Minibinder mutations against a putative gamma-glutamylcyclotransferase

The starting design was a 69-residue, three-helix minibinder that laid its first helix across a largely helical face of the target, a putative gamma-glutamylcyclotransferase from Desulfocapsaceae. All structures and outcomes here were computed, with no affinity measurements behind them.

Target sequence: MNLFTYGTLMVPEIMHQVAGCTLQSVEVSLEGYVRYGVQGEQYPGVTVQDGSSVDGILYLDVGPEALRRLDAFEGKMYSREPVTVMGKNDQKSLEAMVYVFRPEYEHLLTGESWDLQRFLQNGREIFEQQYTGFEELQS

Starting binder sequence: MTEEELEAVVRRFLIAVFILRRRYHNQLLDAGGDEEERRRLRRRFLESVRALWAEGERRAGEEFADLFQ

Predicted structure:
């Protein structure tokens, strides 16, 4: 089973830790969906939107154990849905699954685009702001 | 340790914290309004973040904390 990813799972280290294995990947695009941030979170969601497209990473041959880990990581705000994606370099179509934001949670989508480079650049600052108010970093 | 090696330790830490926080958020959604469970989950989350911080310090020494201002 192939898995289209469009958010934080595009980071190889994150995918490896979540899935528990190393997966081969290719660059693809998904038409008919839009990617937005999730309110108060560092990760995005996608929802159906005609005329929009999302660039992402297709992971190949995701096994049953990796899939169980990924389902648990994504959680109940997402459902895994079948899609067709297009290879960026060869324009070949590929069958895949995608984690789509469930309609009952769409009010949590910000309506603002989510960007991987911004996620990678802001991670340290976000941690410092959020964790400084907790405790043991002060000691 | 080189600057590149130090940045790798920080990157690993931030990724681990992100994964941990994502799992924590999902656990809170499952707990709903159960305030006792929510308090337990927060305590476990913070304990886990402290463990990750300690690991960062073991790998990078006191310079680890200096990378967070």
């Amino acid at each position: 089973m192939n898995l289209f990813t469009y958010g934080t799972l595009m980071v190889p280290e994150i995918m490896h830790q979540v899935a528990g294995c190393t997966l081969q990947s290719v660059e693809v695009s998904l038409e008919g969906y839009v990617r937005y941030g999730v309110q108060g979170e560092q990760y995005p969601g996608v929802t159906v939107q005609d005329g929009s497209s999302v660039d992402g990473i297709l992971y190949l041959d995701v096994g049953p154990e990796a899939l169980r880990r990924l389902d648990a990581f994504e959680g109940k705000m997402y459902s895994r849905e079948p899609v067709t994606v297009m290879g960026k370099n060869d324009q070949k179509s590929l069958e895949a699954m995608v984690y789509v934001f469930r309609p009952e949670y769409e009010h949590l989508l910000t309506g603002e685009s989510w960007d991987l480079q911004r996620f990678l650049q802001n991670g340290r600052e976000i941690f410092e702001q959020q964790y400084t108010g907790f405790e043991e970093l002060q000691s | 340790m080189t600057e590149e090696e130090l940045e790798a330790v920080v990157r690993r830490f931030l990724i681990a914290v992100f994964i941990l926080r994502r799992r924590y958020h999902n656990q809170l959604l499952d707990a709903g309004g159960d305030e006792e469970e929510r308090r337990r989950l927060r305590r476990r989350f913070l304990e886990s973040v402290r463990a990750l911080w300690a690991e960062g310090e073991r790998r990078a020494g006191e310079e680890f904390a200096d990378l967070f201002q």

On that helix, Phe18 nestled among target Thr8, Ile14, Gln42, Tyr43 and Phe119, with Ile15 and Ile19 packing nearby. Binder Arg11, Arg21 and Arg22 formed salt bridges to target Glu13, Glu41 and Glu74, respectively. Binder Phe13, Leu14, Val17, Trp53 and Phe68 gathered around target Phe127. Each mutant below was made from, and compared with, the working design, meaning the best binder so far.

1. Asparagine 26 to histidine, with glutamate 62 to proline, lowered predicted affinity. His26 kept the hydrogen bond to the backbone of target Phe73, but neighbouring binder His25 lost its bond to target Tyr43. Position 62 made no steady target contact, though proline may have strained helix 3.

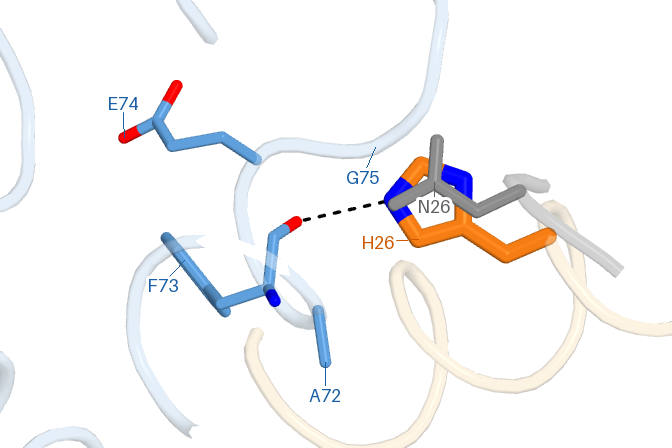
Asparagine 26 to histidine near target Phe73, Glu74 and Gly75, with the old side chain gray, the new one orange and target residues blue. These views use one predicted model apiece and draw its polar contacts as dashes; only those that persist from model to model count as bonds in the text.

2. Phenylalanine 13 to tyrosine and valine 49 to isoleucine were together predicted to destabilize the complex. Tyr13 still lay against target Phe127, but binder Val17 no longer did, and in helix 2 Ile49 gave up valine's contact with target Tyr131. These small additions may have disturbed the fit around the target's aromatic rings.

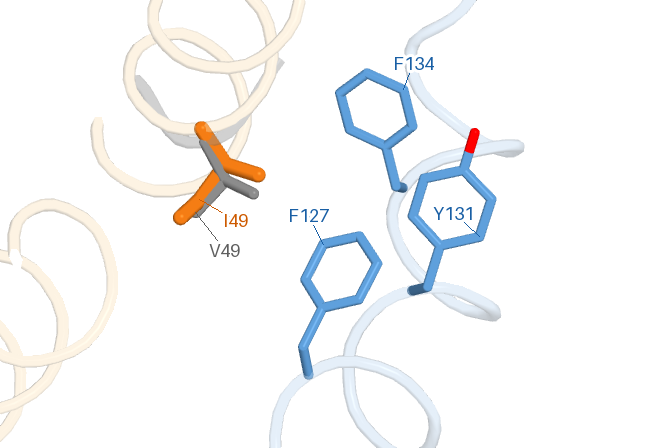
Valine 49 to isoleucine beside target Phe127, Tyr131 and Phe134.

3. With phenylalanine 13 to leucine and arginine 21 to valine, predicted affinity was lower. Leu13 only grazed target Phe127. Val21 still packed against target Gln130 but, being short and uncharged, could not replace the salt bridge to Glu41. Either loss could have been responsible.

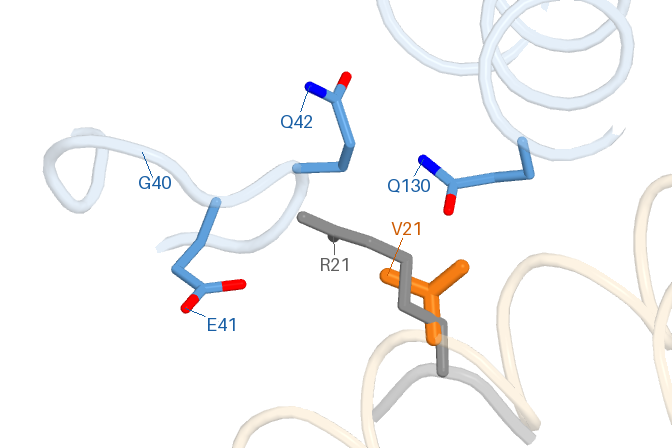
Arginine 21 to valine near target Glu41 and Gln130.

4. Leucine 46 to glutamate plus glutamine 69 to asparagine left predicted affinity about the same. Position 46 stayed at the fringe, near target Tyr131. The terminal Asn69 retained a backbone hydrogen bond to target Glu128, so side-chain length apparently mattered little there.

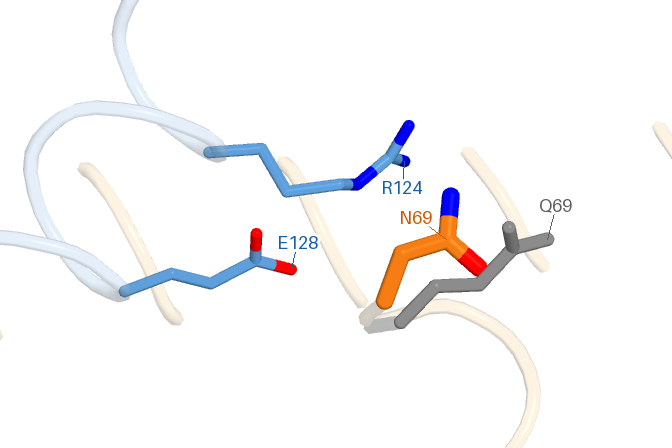
Glutamine 69 to asparagine beside target Arg124 and Glu128.

5. Combining arginine 50 to lysine with phenylalanine 68 to histidine was predicted to destabilize the complex. Lys50 lost arginine's contact with target Glu136. Phe68, in helix 3, had rested on target Arg124, Phe127 and Glu128, whereas the smaller, more polar histidine only brushed Glu128, plausibly leaving that patch poorly covered.

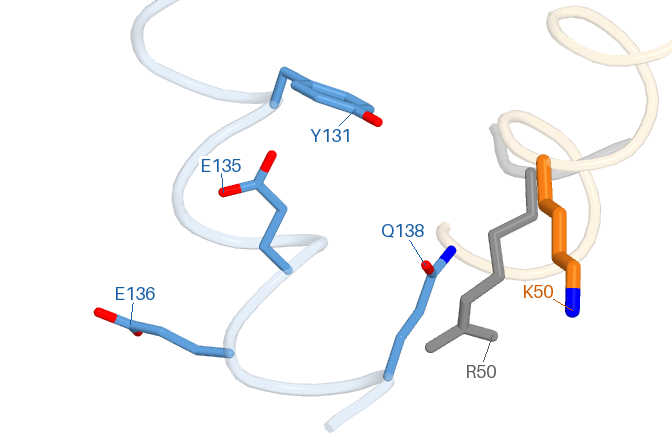
Arginine 50 to lysine near target Tyr131 and Glu136.

6. Predicted affinity fell with arginine 21 to tyrosine and leucine 29 to valine. The neutral Tyr21 scarcely reached target Glu41, removing the salt bridge. Further along helix 1, Val29 still packed against target Lys76 but lost the backbone hydrogen bond to it and the contact with Met77.

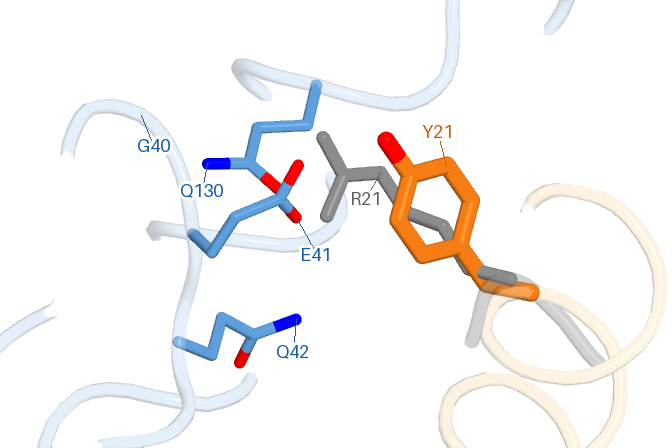
Arginine 21 to tyrosine near target Glu41 and Gln130.

7. The mutant carrying leucine 14 to tyrosine and phenylalanine 68 to aspartate had lower predicted affinity. Of leucine's target partners, Gly123, Arg124 and Phe127, tyrosine kept only the glycine, while Asp68 made no lasting contact. The binder shifted, perhaps because a bulky ring and a small charged group both fitted this patch poorly.

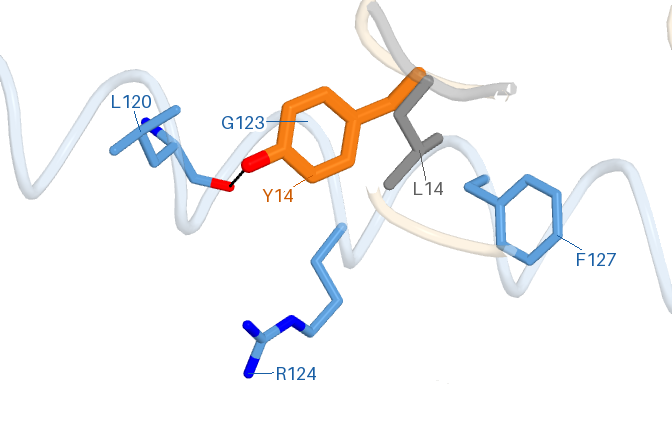
Leucine 14 to tyrosine against target Gly123, Arg124 and Phe127.

8. Phenylalanine 18 to leucine, paired with arginine 50 to serine, was predicted to destabilize the complex greatly. Leu18 reached target Thr8, Ile14 and Phe119 but no longer Gln42 or Tyr43, and Ser50 lost target Glu136. An underfilled pocket at the centre of the interface seemed the likelier cause, although neither mutation was tested alone.

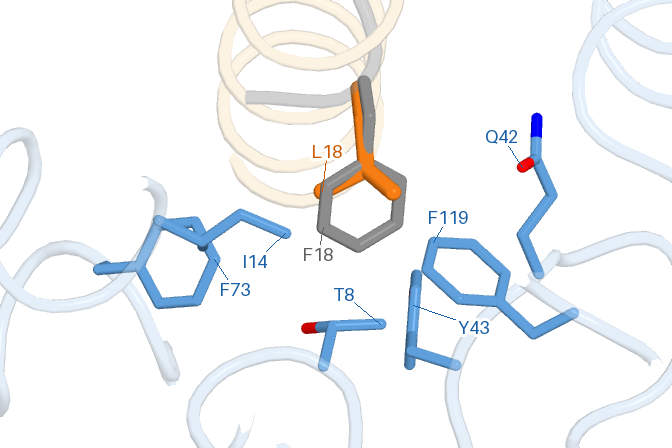
Phenylalanine 18 to leucine among target Thr8, Ile14, Tyr43 and Phe119.

9. Asparagine 26 to valine together with phenylalanine 68 to tyrosine gave lower predicted affinity. Tyr68 preserved the packing on target Arg124, Phe127 and Glu128. The clearer loss was at Val26, which touched target Gly75 but had no polar side chain to hydrogen-bond with the Phe73 backbone.

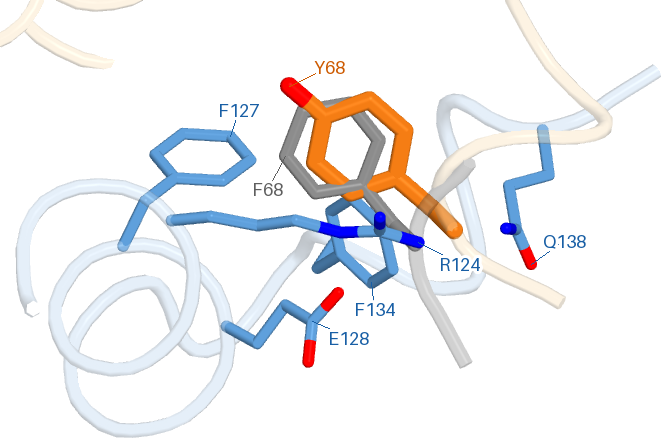
Phenylalanine 68 to tyrosine against target Arg124, Phe127 and Glu128.

10. Arginine 11 to phenylalanine and arginine 22 to lysine raised predicted affinity, and this mutant became the working design. Phe11 traded the salt bridge with target Glu13 for packing against Glu13 and Leu120. Lys22 gave up a hydrogen bond to the target Glu74 backbone but kept the salt bridge and the packing on Tyr43 and Phe73. Added nonpolar contact may explain the gain.

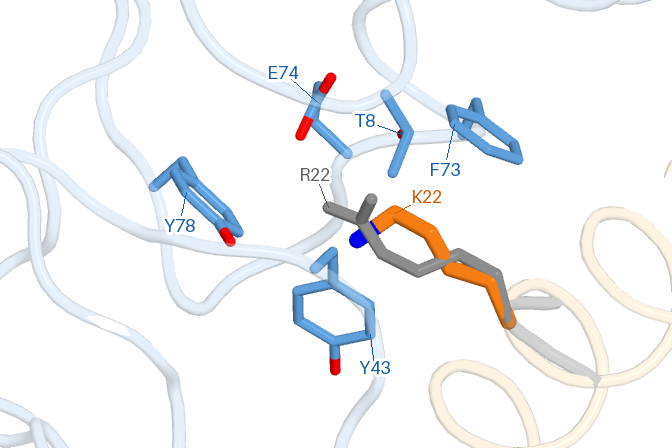
Arginine 22 to lysine among target Tyr43, Phe73 and Glu74.

11. Phenylalanine 11 to valine with alanine 65 to asparagine was predicted to destabilize the complex. Val11 fell short of target Glu13 and Leu120, suggesting that a nonpolar residue here also needed reach. Asn65 lost only a faint contact with target Gln138, while binder Phe68 slipped off target Arg124.

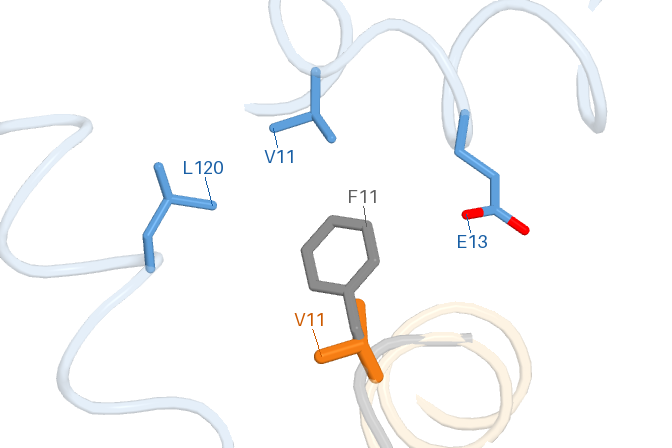
Phenylalanine 11 to valine near target Glu13 and Leu120.

12. Predicted affinity was essentially unchanged by valine 10 to alanine and glutamine 69 to methionine. Position 10 only skimmed target Arg124 either way. Met69 let go of target Glu128, and binder Val17 and Phe45 lost packing on target Tyr131. The contacts did not explain why this cost so little.

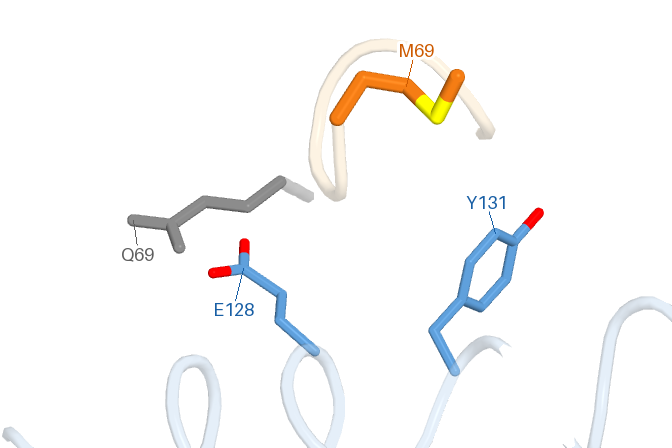
Glutamine 69 to methionine near target Glu128 and Tyr131.

13. Histidine 25 to arginine and leucine 46 to lysine were predicted to stabilize the complex, and both were carried into the working design. Arg25 turned a hydrogen bond with target Glu41 into a salt bridge, joining binder Arg21 at that carboxylate. Position 46 had no steady contact before or after, so the new charge pair was the likelier contributor.

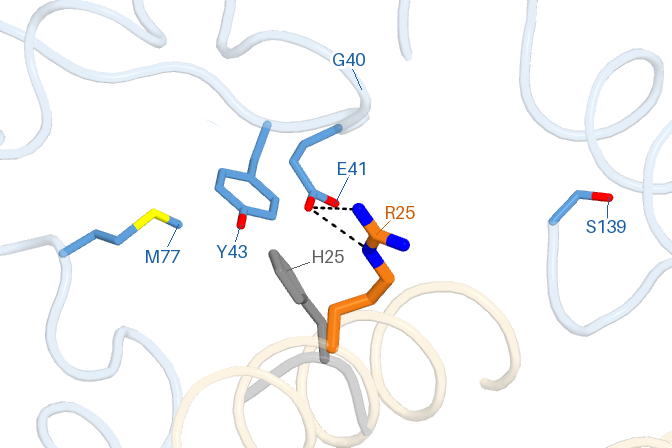
Histidine 25 to arginine near target Glu41, Tyr43 and Met77.

14. Alanine 16 to leucine plus phenylalanine 68 to methionine made little difference to predicted affinity. Leu16 packed on target Gln17, which alanine had hardly reached. Met68 held on to target Phe127 but not Arg124 or Glu128. Gains and losses may have cancelled, or a flexible nonpolar chain may have sufficed at 68.

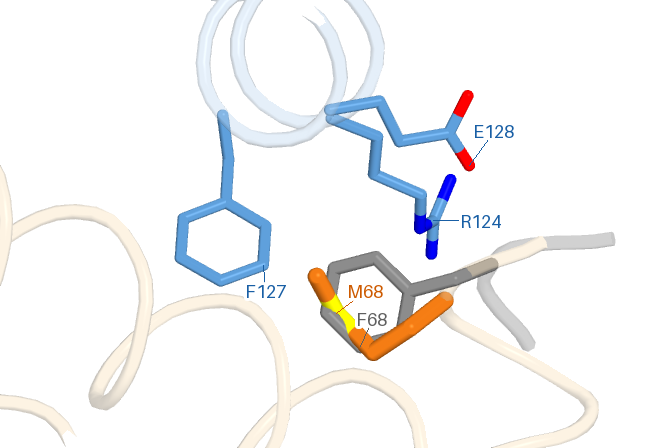
Phenylalanine 68 to methionine beside target Arg124, Phe127 and Glu128.

15. With lysine 22 to glycine and phenylalanine 45 to methionine, predicted affinity was far lower. Gly22 forfeited both the salt bridge to target Glu74 and the packing around Tyr43 and Phe73, and glycine also tends to loosen helices. Met45 left target Tyr131, and binder Arg21 lost its salt bridge to target Glu41.

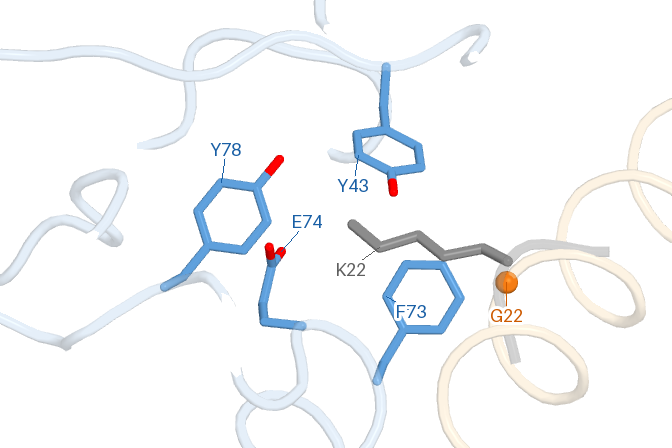
Lysine 22 to glycine near target Tyr43, Phe73 and Glu74.

16. Isoleucine 19 to leucine and arginine 21 to tyrosine were predicted to destabilize the complex. Leu19 kept target Gln17 and Phe73 but lost Ile14 and Val18, suggesting that branching mattered. Tyr21 again could not pair with target Glu41, and the salt bridge from binder Lys22 to target Glu74 also disappeared.

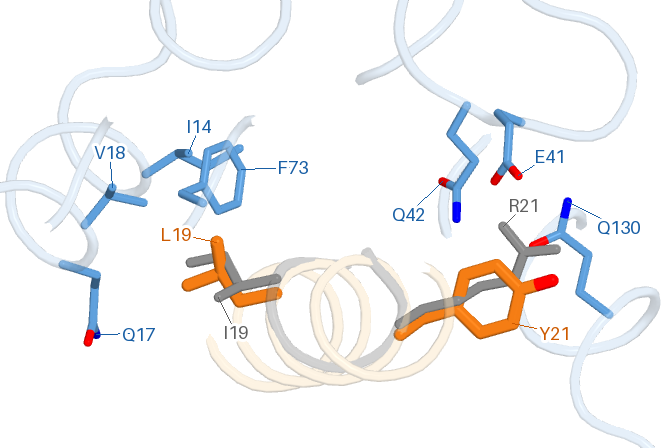
Isoleucine 19 to leucine and arginine 21 to tyrosine near target Ile14, Val18, Glu41 and Phe73.

17. Glutamate 7 to aspartate, combined with asparagine 26 to tryptophan, lowered predicted affinity sharply. The shorter Asp7 lost a salt bridge to target Arg124. Trp26 lay on target Gly75 without bonding to the Phe73 backbone, and binder Leu29 lost its bond to target Lys76 and its packing on Met77. The large ring may have crowded this loop.

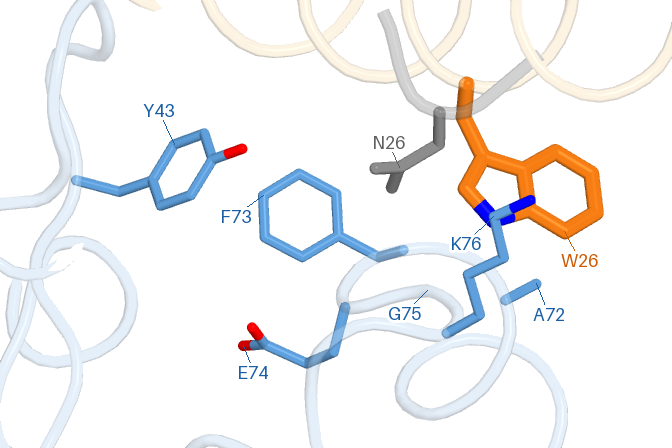
Asparagine 26 to tryptophan beside target Phe73, Gly75 and Lys76.

18. Glutamate 7 to aspartate with valine 49 to isoleucine left predicted affinity roughly level. Asp7 again lost target Arg124, and Ile49 again lost target Tyr131. Their tolerance here pointed to Trp26 as the main problem in mutant 17 and, less firmly, to Tyr13 in mutant 2.

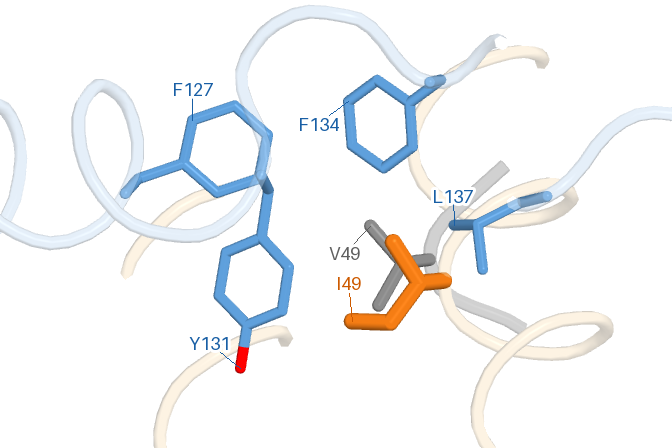
Valine 49 to isoleucine near target Tyr131 and Leu137.

The best design overall was mutant 13, which had higher predicted affinity than the start and a confidently modelled interface. It carried arginine 11 to phenylalanine, arginine 22 to lysine, histidine 25 to arginine and leucine 46 to lysine.

Final binder sequence: MTEEELEAVVFRFLIAVFILRKRYRNQLLDAGGDEEERRRLRRRFKESVRALWAEGERRAGEEFADLFQ

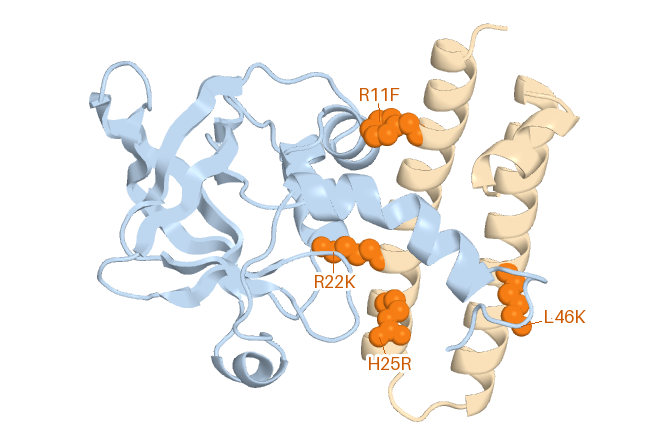
The final complex, with the target pale blue, the binder pale orange and side chains differing from the start as orange spheres.

Because mutations came in pairs, single-position preferences remained inferences. The predictions favored a binder whose first helix carried most of the interface, with a nonpolar core and positive charges beside it. The core was Phe18 in the pocket by target Tyr43 and Phe119, Ile19 by target Val18, and Phe13 and Leu14 against target Phe127, with a large ring at 11 by target Glu13. Arginines at 21 and 25 suited target Glu41, lysine at 22 suited target Glu74, and a compact asparagine at 26 suited the target Phe73 backbone. Phenylalanine, or possibly methionine, at 68 helped cover target Phe127, while binder positions 7, 10, 46, 49 and 69 tolerated some change.

The predictions argued most strongly against shrinking binder position 18, removing the side chain at 22 or placing a bulky ring at 26. They also disfavored neutralizing position 21 and putting small polar residues at 68.